Target, the YcgL domain-containing protein AN394_02544 from Gammaproteobacteria (possibly a single domain of it): MLTAVYKSIKKADTYLFVEKRDDFSRVPEPLLETFGQPKYVMMINLASREKLGVADLDAVKQALIDQGFYLQLPPPEENLLTQFKKDKGVESD

Starting design, an 86-residue minibinder: MAELRRRIRRVRSILNLMYQFAYLVKAQGPLADLGEARKHMSPEELARYARQSYRFYRRILRYIERQEKELARLEAELARLEAAAQ

The site on the target combines nonpolar side chains, including P28, P30, L31, L71 and L73, with polar and charged ones such as K10, K11, E33, D66 and Q67. The binder meets it with helix 1, helix 3 and a loop. All structures and binding outcomes described here are predicted by computation; none is measured in a laboratory. Replacements are always in the binder, and each variant is built on the best design so far and compared with it.

What happens with M18→R and Y63→Q? In the starting design, M18 on helix 1 lies against target P28 and L31, and Y63 on helix 3 covers target P28 and P30. The variant is strongly disfavored by the calculation, and the starting design stays. No reliable bound arrangement emerges, probably because polar side chains suit this nonpolar patch poorly, though either replacement could be responsible.

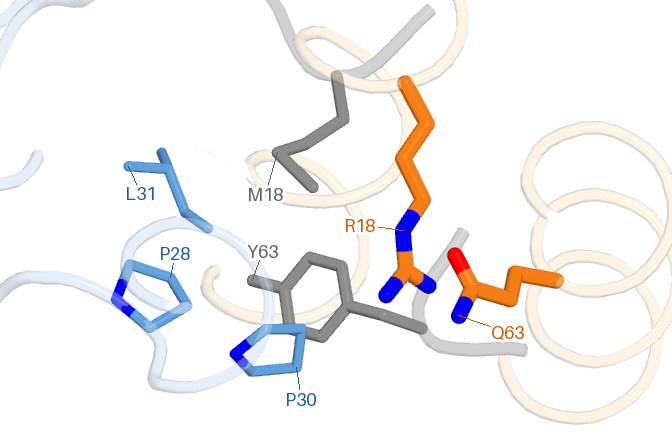
M18→R and Y63→Q, with old side chains in gray, new ones in orange, and target P28, P30 and L31 in blue. Each close-up shows one of several predicted models, with close polar atoms joined by dashes; the text counts only contacts that most of the models share.

How do L24→F and F56→R fare? L24 on helix 1 touches target P74, while F56 on helix 3 rests against target E33. The calculation favors this variant, and both replacements are carried forward. F24 reaches target K11 and L73 as well as P74, taking over the L73 contact from binder F21. R56 stays against target E33, though near the like charge of target K10, and binder V25 and I60 now meet target T34. Broader packing by the ring or a positive charge beside the glutamate could explain the gain.

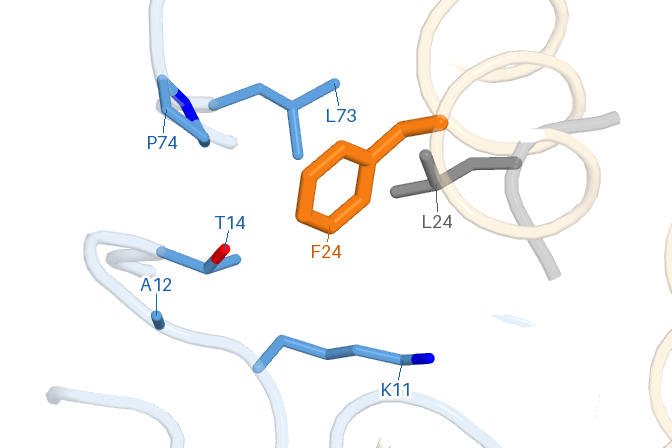
L24→F beside target K11, L73 and P74.

What do F21→M and I60→K do? F21 on helix 1 sits among target L31, T34 and L71, and I60 on helix 3 contacts target P30 and T34. The pair is heavily disfavored and is dropped. M21 keeps the ring's partners and adds target K11 and L73, while K60 forms a salt bridge with target E33 and a hydrogen bond to T34. However, the binder shifts, and its I14 loses hold of target Q67. The new contacts apparently cannot make up for the original nonpolar fit.

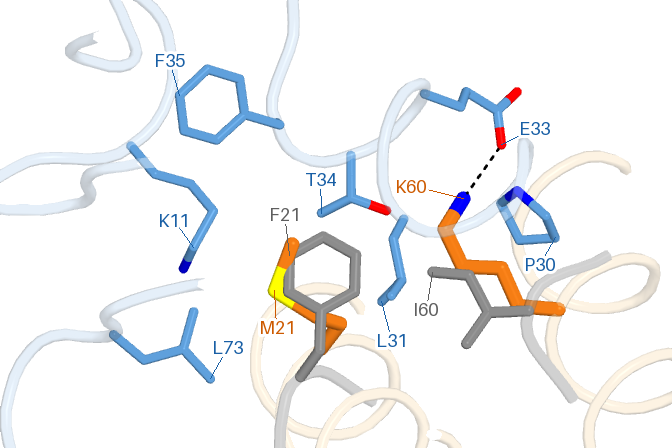
F21→M and I60→K with target P30, L31, E33 and T34.

How does the design respond to R10→L and F24→I? R10 on helix 1 lies against target D66 and Q67, close to the like-charged R26, and F24 spans target K11, L73 and P74. This variant is disfavored by the calculation and set aside. L10 touches only target Q67, I24 touches only target L73, and the backbone hydrogen bond between binder I14 and target Q67 disappears. Losing a positive charge near target D66 may matter, but this pair alone cannot separate the effects.

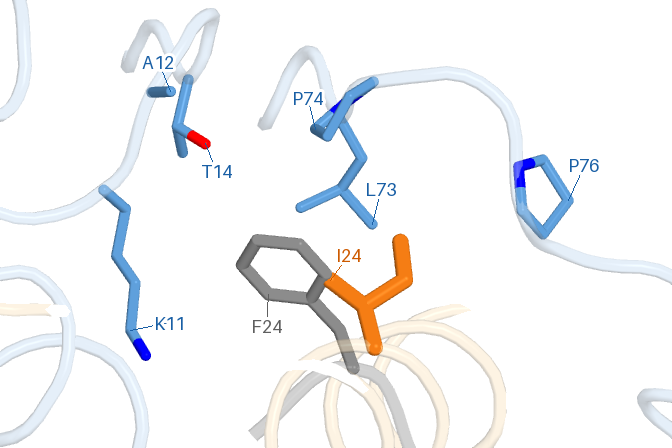
F24→I near target K11, L73 and P74.

What follows from F21→Q with F24→W? These neighboring rings on helix 1 cover target L31, T34 and L71, and target K11, L73 and P74, respectively. The calculation disfavors the variant by a wide margin, so both phenylalanines remain. The binder can no longer be placed with confidence. Burying a polar amide among leucines is a plausible cause, although the bulk of tryptophan may contribute.

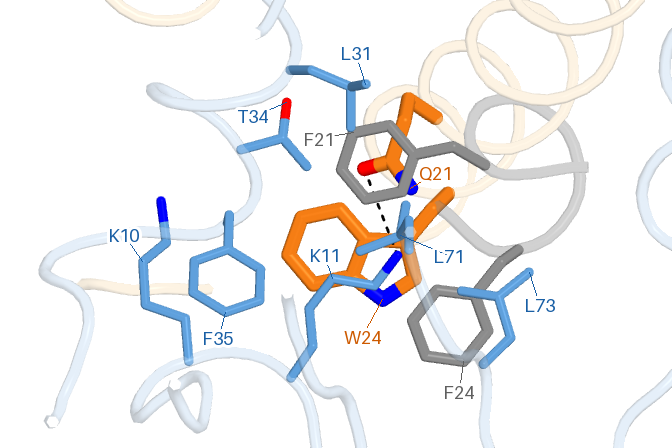
F21→Q and F24→W with target K11, L31, T34, L71 and L73.

What if L17→F is paired with F21→S? L17 on helix 1 contacts target F69 and Y70, one turn from where F21 meets target L31, T34 and L71. The result is strongly disfavored, and neither replacement is kept. F17 takes over the former partners of F21 and reaches target K11, F35 and L73, while S21 touches only target T34. The binder moves, and its S13 loses a hydrogen bond to target Q67. This suggests that the patch draws in an aromatic ring even at the cost of displacing the helix.

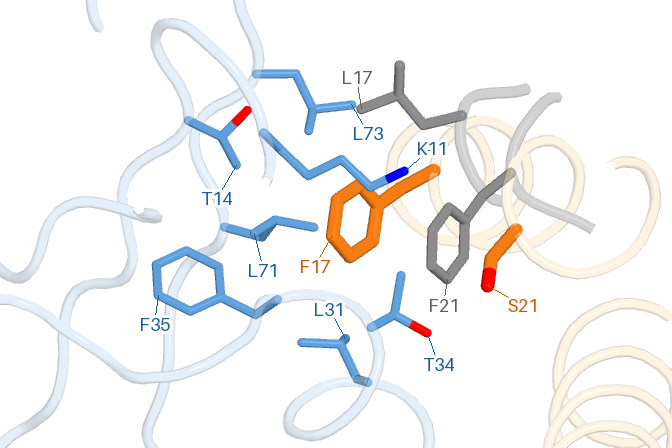
L17→F and F21→S near target L31, T34, F35 and L71, with the old binder laid onto the new pose.

Where do L17→T and Y23→R lead? L17 rests on target F69 and Y70, and Y23, also on helix 1, touches target L80 and F84. This variant is favored by the calculation and becomes the best design so far. T17 hydrogen-bonds to target Q67 while lying against F69 and L71, whereas R23 has no lasting contact with the target. Threonine may suit this border between polar and nonpolar surface because it offers both a hydroxyl and a methyl group, though the gain belongs to the pair.

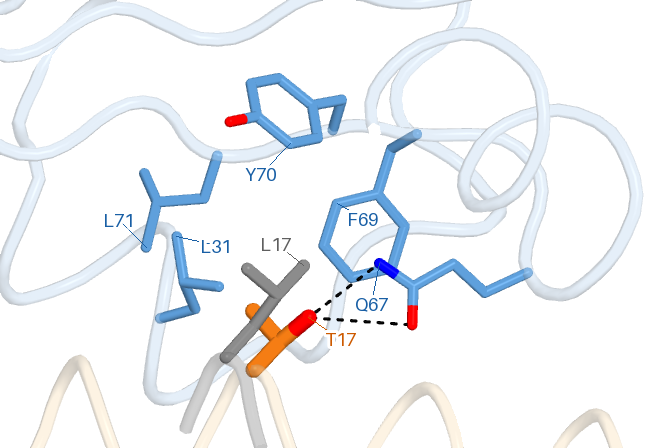
L17→T among target Q67, F69, Y70 and L71.

What is the effect of R10→K and D33→M? R10 now touches target D66, and D33 in the binder's loop lies against target K10 and K11, forming a salt bridge with the latter. The calculation disfavors the pair, which is not kept. K10 of the binder loses target D66 but remains near the positive R26. M33 still touches both target lysines but cannot pair with their charge. Either loss could account for the decline.

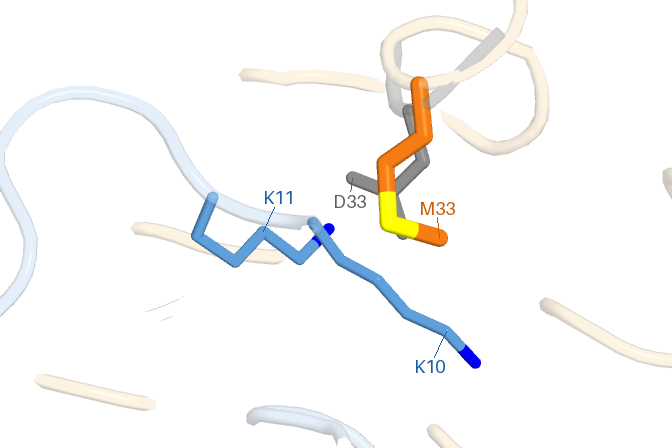
D33→M beside target K10 and K11.

How do R23→Y and R56→Q compare with the best design so far? R23 has no steady partner, and R56 sits against target E33, near target K10. The calculation is essentially indifferent, so both arginines stay. Y23 touches target L80 and L81, and Q56 keeps the contact with target E33. Position 56 seems not to require a charge. The apparently harmless return of tyrosine also hints that T17 supplies most of the earlier gain.

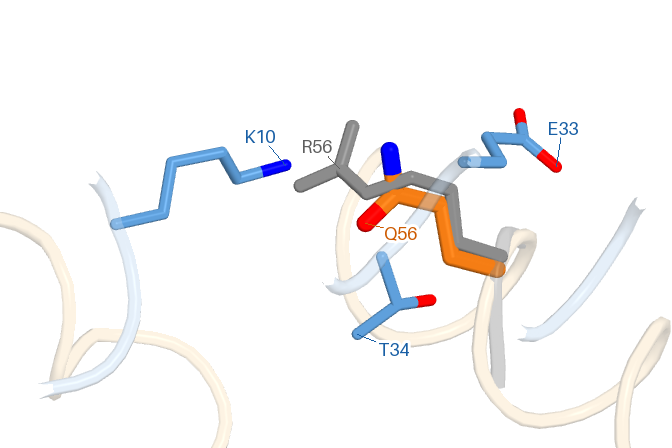
R56→Q with target K10, E33 and T34.

What comes of I14→V together with F24→I? I14 on helix 1 meets target Q67 through packing and a backbone hydrogen bond, while F24 covers target K11, L73 and P74. The variant is neither favored nor disfavored, and the design is left as it is. V14 preserves both interactions, and I24 touches only target L73, which binder F21 now reaches too. Since isoleucine is tolerated at 24 here, R10→L looks the likelier cause of the earlier setback with F24→I, although the surrounding sequence differs.

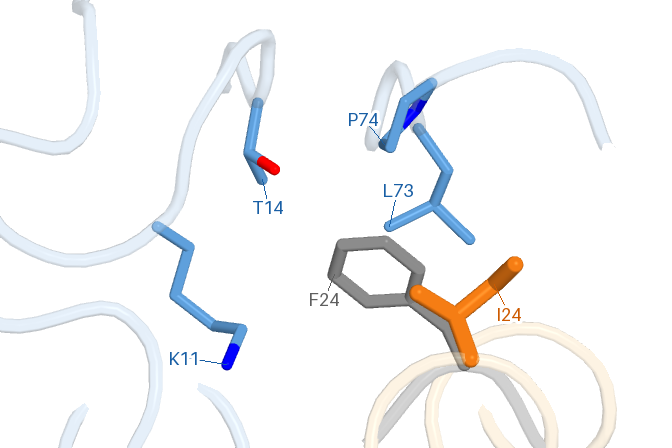
F24→I alongside target K11, T14, L73 and P74.

What about I14→T and I60→W? I14 lies against target Q67, and I60 against target P30. The calculation strongly disfavors this combination, and both isoleucines are retained. T14 keeps the backbone hydrogen bond but now leans on target P28, while W60 spreads over target P30, L31 and T34. These contacts do not readily explain so large a drop. Reduced nonpolar character at 14 or crowding at 60 is possible.

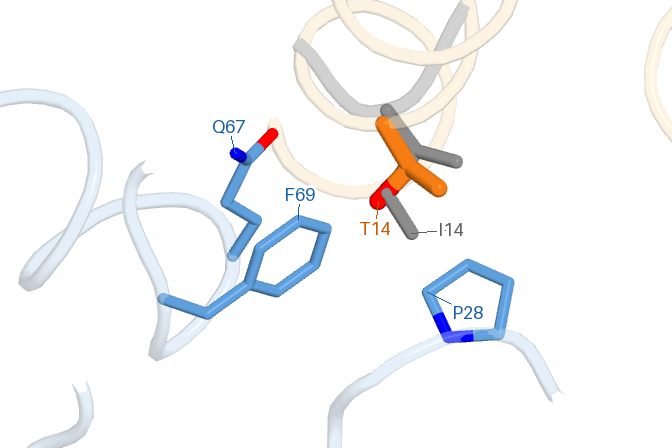
I14→T near target P28, Q67 and F69.

How does the calculation treat S13→H and R59→K? S13 on helix 1 hydrogen-bonds to target Q67, and R59 on helix 3 forms a salt bridge with target E33. The variant comes out about level and is not adopted. H13 touches target Q62, A63, D66 and Q67, with its hydrogen bond now going to D66, and K59 preserves the salt bridge. Each polar interaction is exchanged for a similar one, which may be why the wider contact brings no clear benefit.

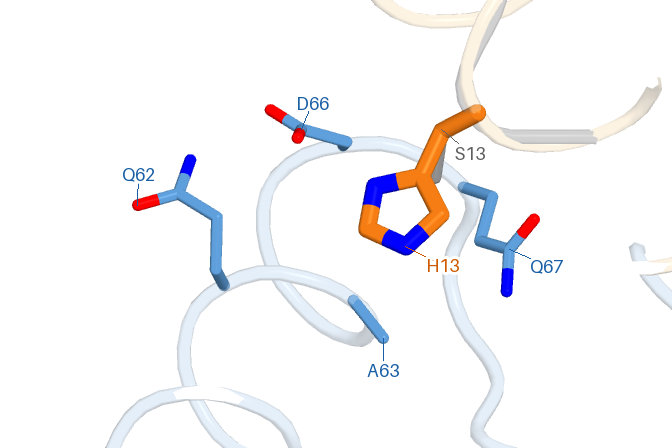
S13→H with target Q62, A63, D66 and Q67.

What results from F24→V and R56→Y? F24 contacts target K11, L73 and P74, and R56 contacts target E33. The calculation shows no real preference, so the best design so far stands. V24 retains target L73 and P74, and Y56 lies against target E33 without bringing a positive charge near target K10. Binder F21 again picks up target L73, perhaps compensating for the smaller side chain at 24.

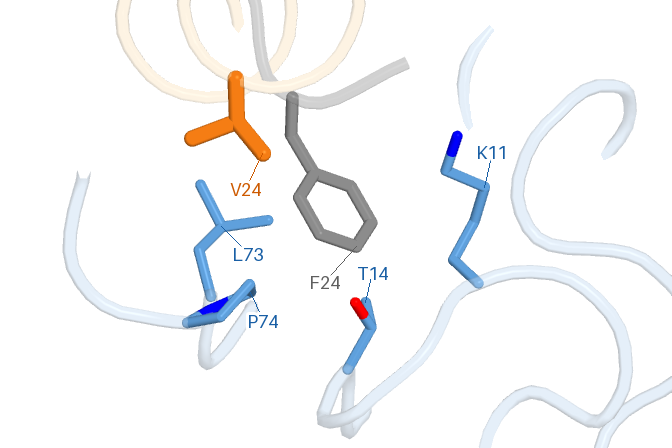
F24→V beside target K11, L73 and P74.

How do R55→Y and R59→H play out on helix 3? R55 makes no consistent contact with the target, while R59 pairs with target E33. The outcome is roughly neutral, and neither is carried forward. Y55 also finds no steady partner, and H59 hydrogen-bonds to target E33 and touches P30. Those contacts appear to be an adequate substitute for the salt bridge.

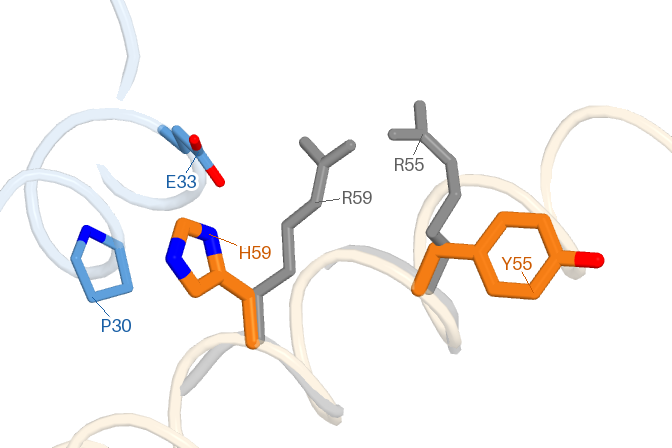
R59→H and R55→Y with target P30 and E33.

What changes with R56→P and R59→E? Both arginines lie against target E33, with R59 making the salt bridge. This variant is sharply disfavored by the calculation and discarded. P56 only grazes target T34, and E59 scarcely reaches target P30. Proline tends to disrupt a helix, and glutamate brings a negative charge toward target E33, so distortion, repulsion or both may be at work.

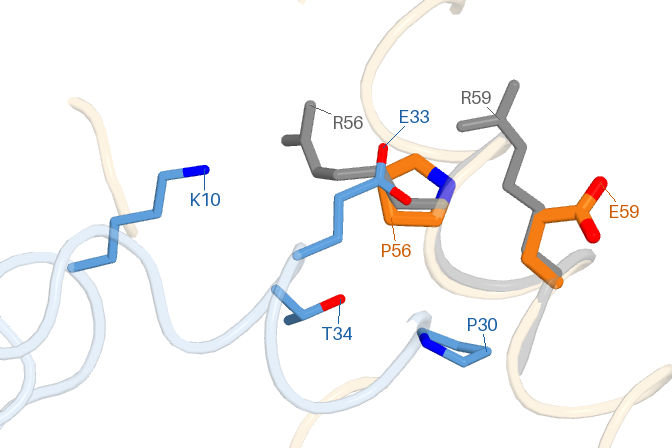
R56→P and R59→E near target K10, P30, E33 and T34.

And if F24→V is combined with R59→L? F24 rests on target K11, L73 and P74, and R59 forms its salt bridge with target E33. The calculation favors neither design over the other, so nothing changes. V24 holds on to target L73 and P74, while L59 merely brushes target P30 and E33. The salt bridge thus seems dispensable, and its loss alone is unlikely to explain the previous variant.

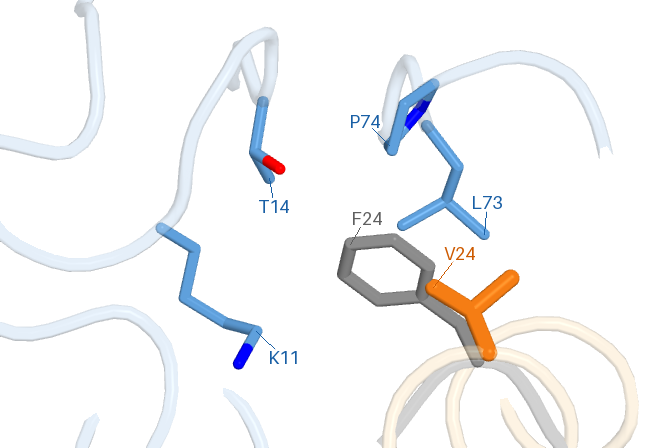
F24→V with target K11, T14, L73 and P74.

Where do F24→M and Q28→I leave the design? F24 lies across target K11, L73 and P74, and Q28, farther along helix 1, hydrogen-bonds to target K11. The variant is about even with the best design so far and is not taken up. M24 reaches the same partners as the ring, and I28 touches target K11 without the hydrogen bond. Nonpolar contact appears to serve about as well here.

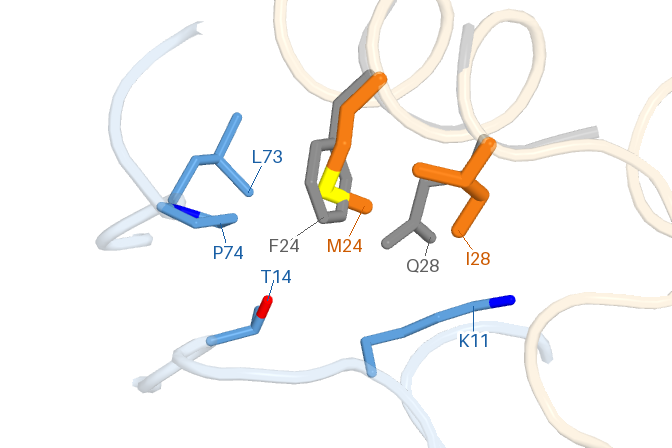
F24→M and Q28→I beside target K11, L73 and P74.

The best design overall carries L17→T, Y23→R, L24→F and F56→R. The calculation strongly favors it over the start and predicts its interface with confidence.

Its sequence is: MAELRRRIRRVRSILNTMYQFARFVKAQGPLADLGEARKHMSPEELARYARQSYRRYRRILRYIERQEKELARLEAELARLEAAAQ

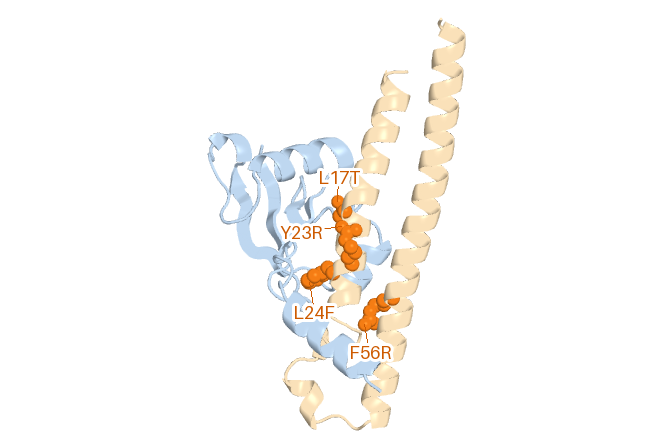
The whole final complex, with the target in pale blue, the binder in pale orange, and side chains that differ from the start as orange spheres.

For this target, the predictions favor a nonpolar center on the binder: F21 against target L31, T34 and L71, with M18, I60 and Y63 covering the patch around target P28 and P30. Every variant that alters one of these binder residues is strongly disfavored, although paired replacements leave their individual shares uncertain. Around that center, the predictions favor a small hydroxyl-bearing threonine at 17 and isoleucine or valine at 14, both facing target Q67. They also support keeping binder R10 beside target D66 and binder D33 beside target K11.

Other binder positions allow more choice. Position 24 accepts phenylalanine, methionine, isoleucine or valine near target L73. Near target E33, position 56 accepts arginine, glutamine or tyrosine, and 59 accepts arginine, lysine, histidine or leucine. Positions 13, 23, 28 and 55 tolerate the alternatives tried. The predictions argue against putting polar or charged side chains into the center, moving the ring from 21 to 17, combining a polar residue at 14 with a bulky one at 60, and pairing a proline in helix 3 with a negative charge facing target E33.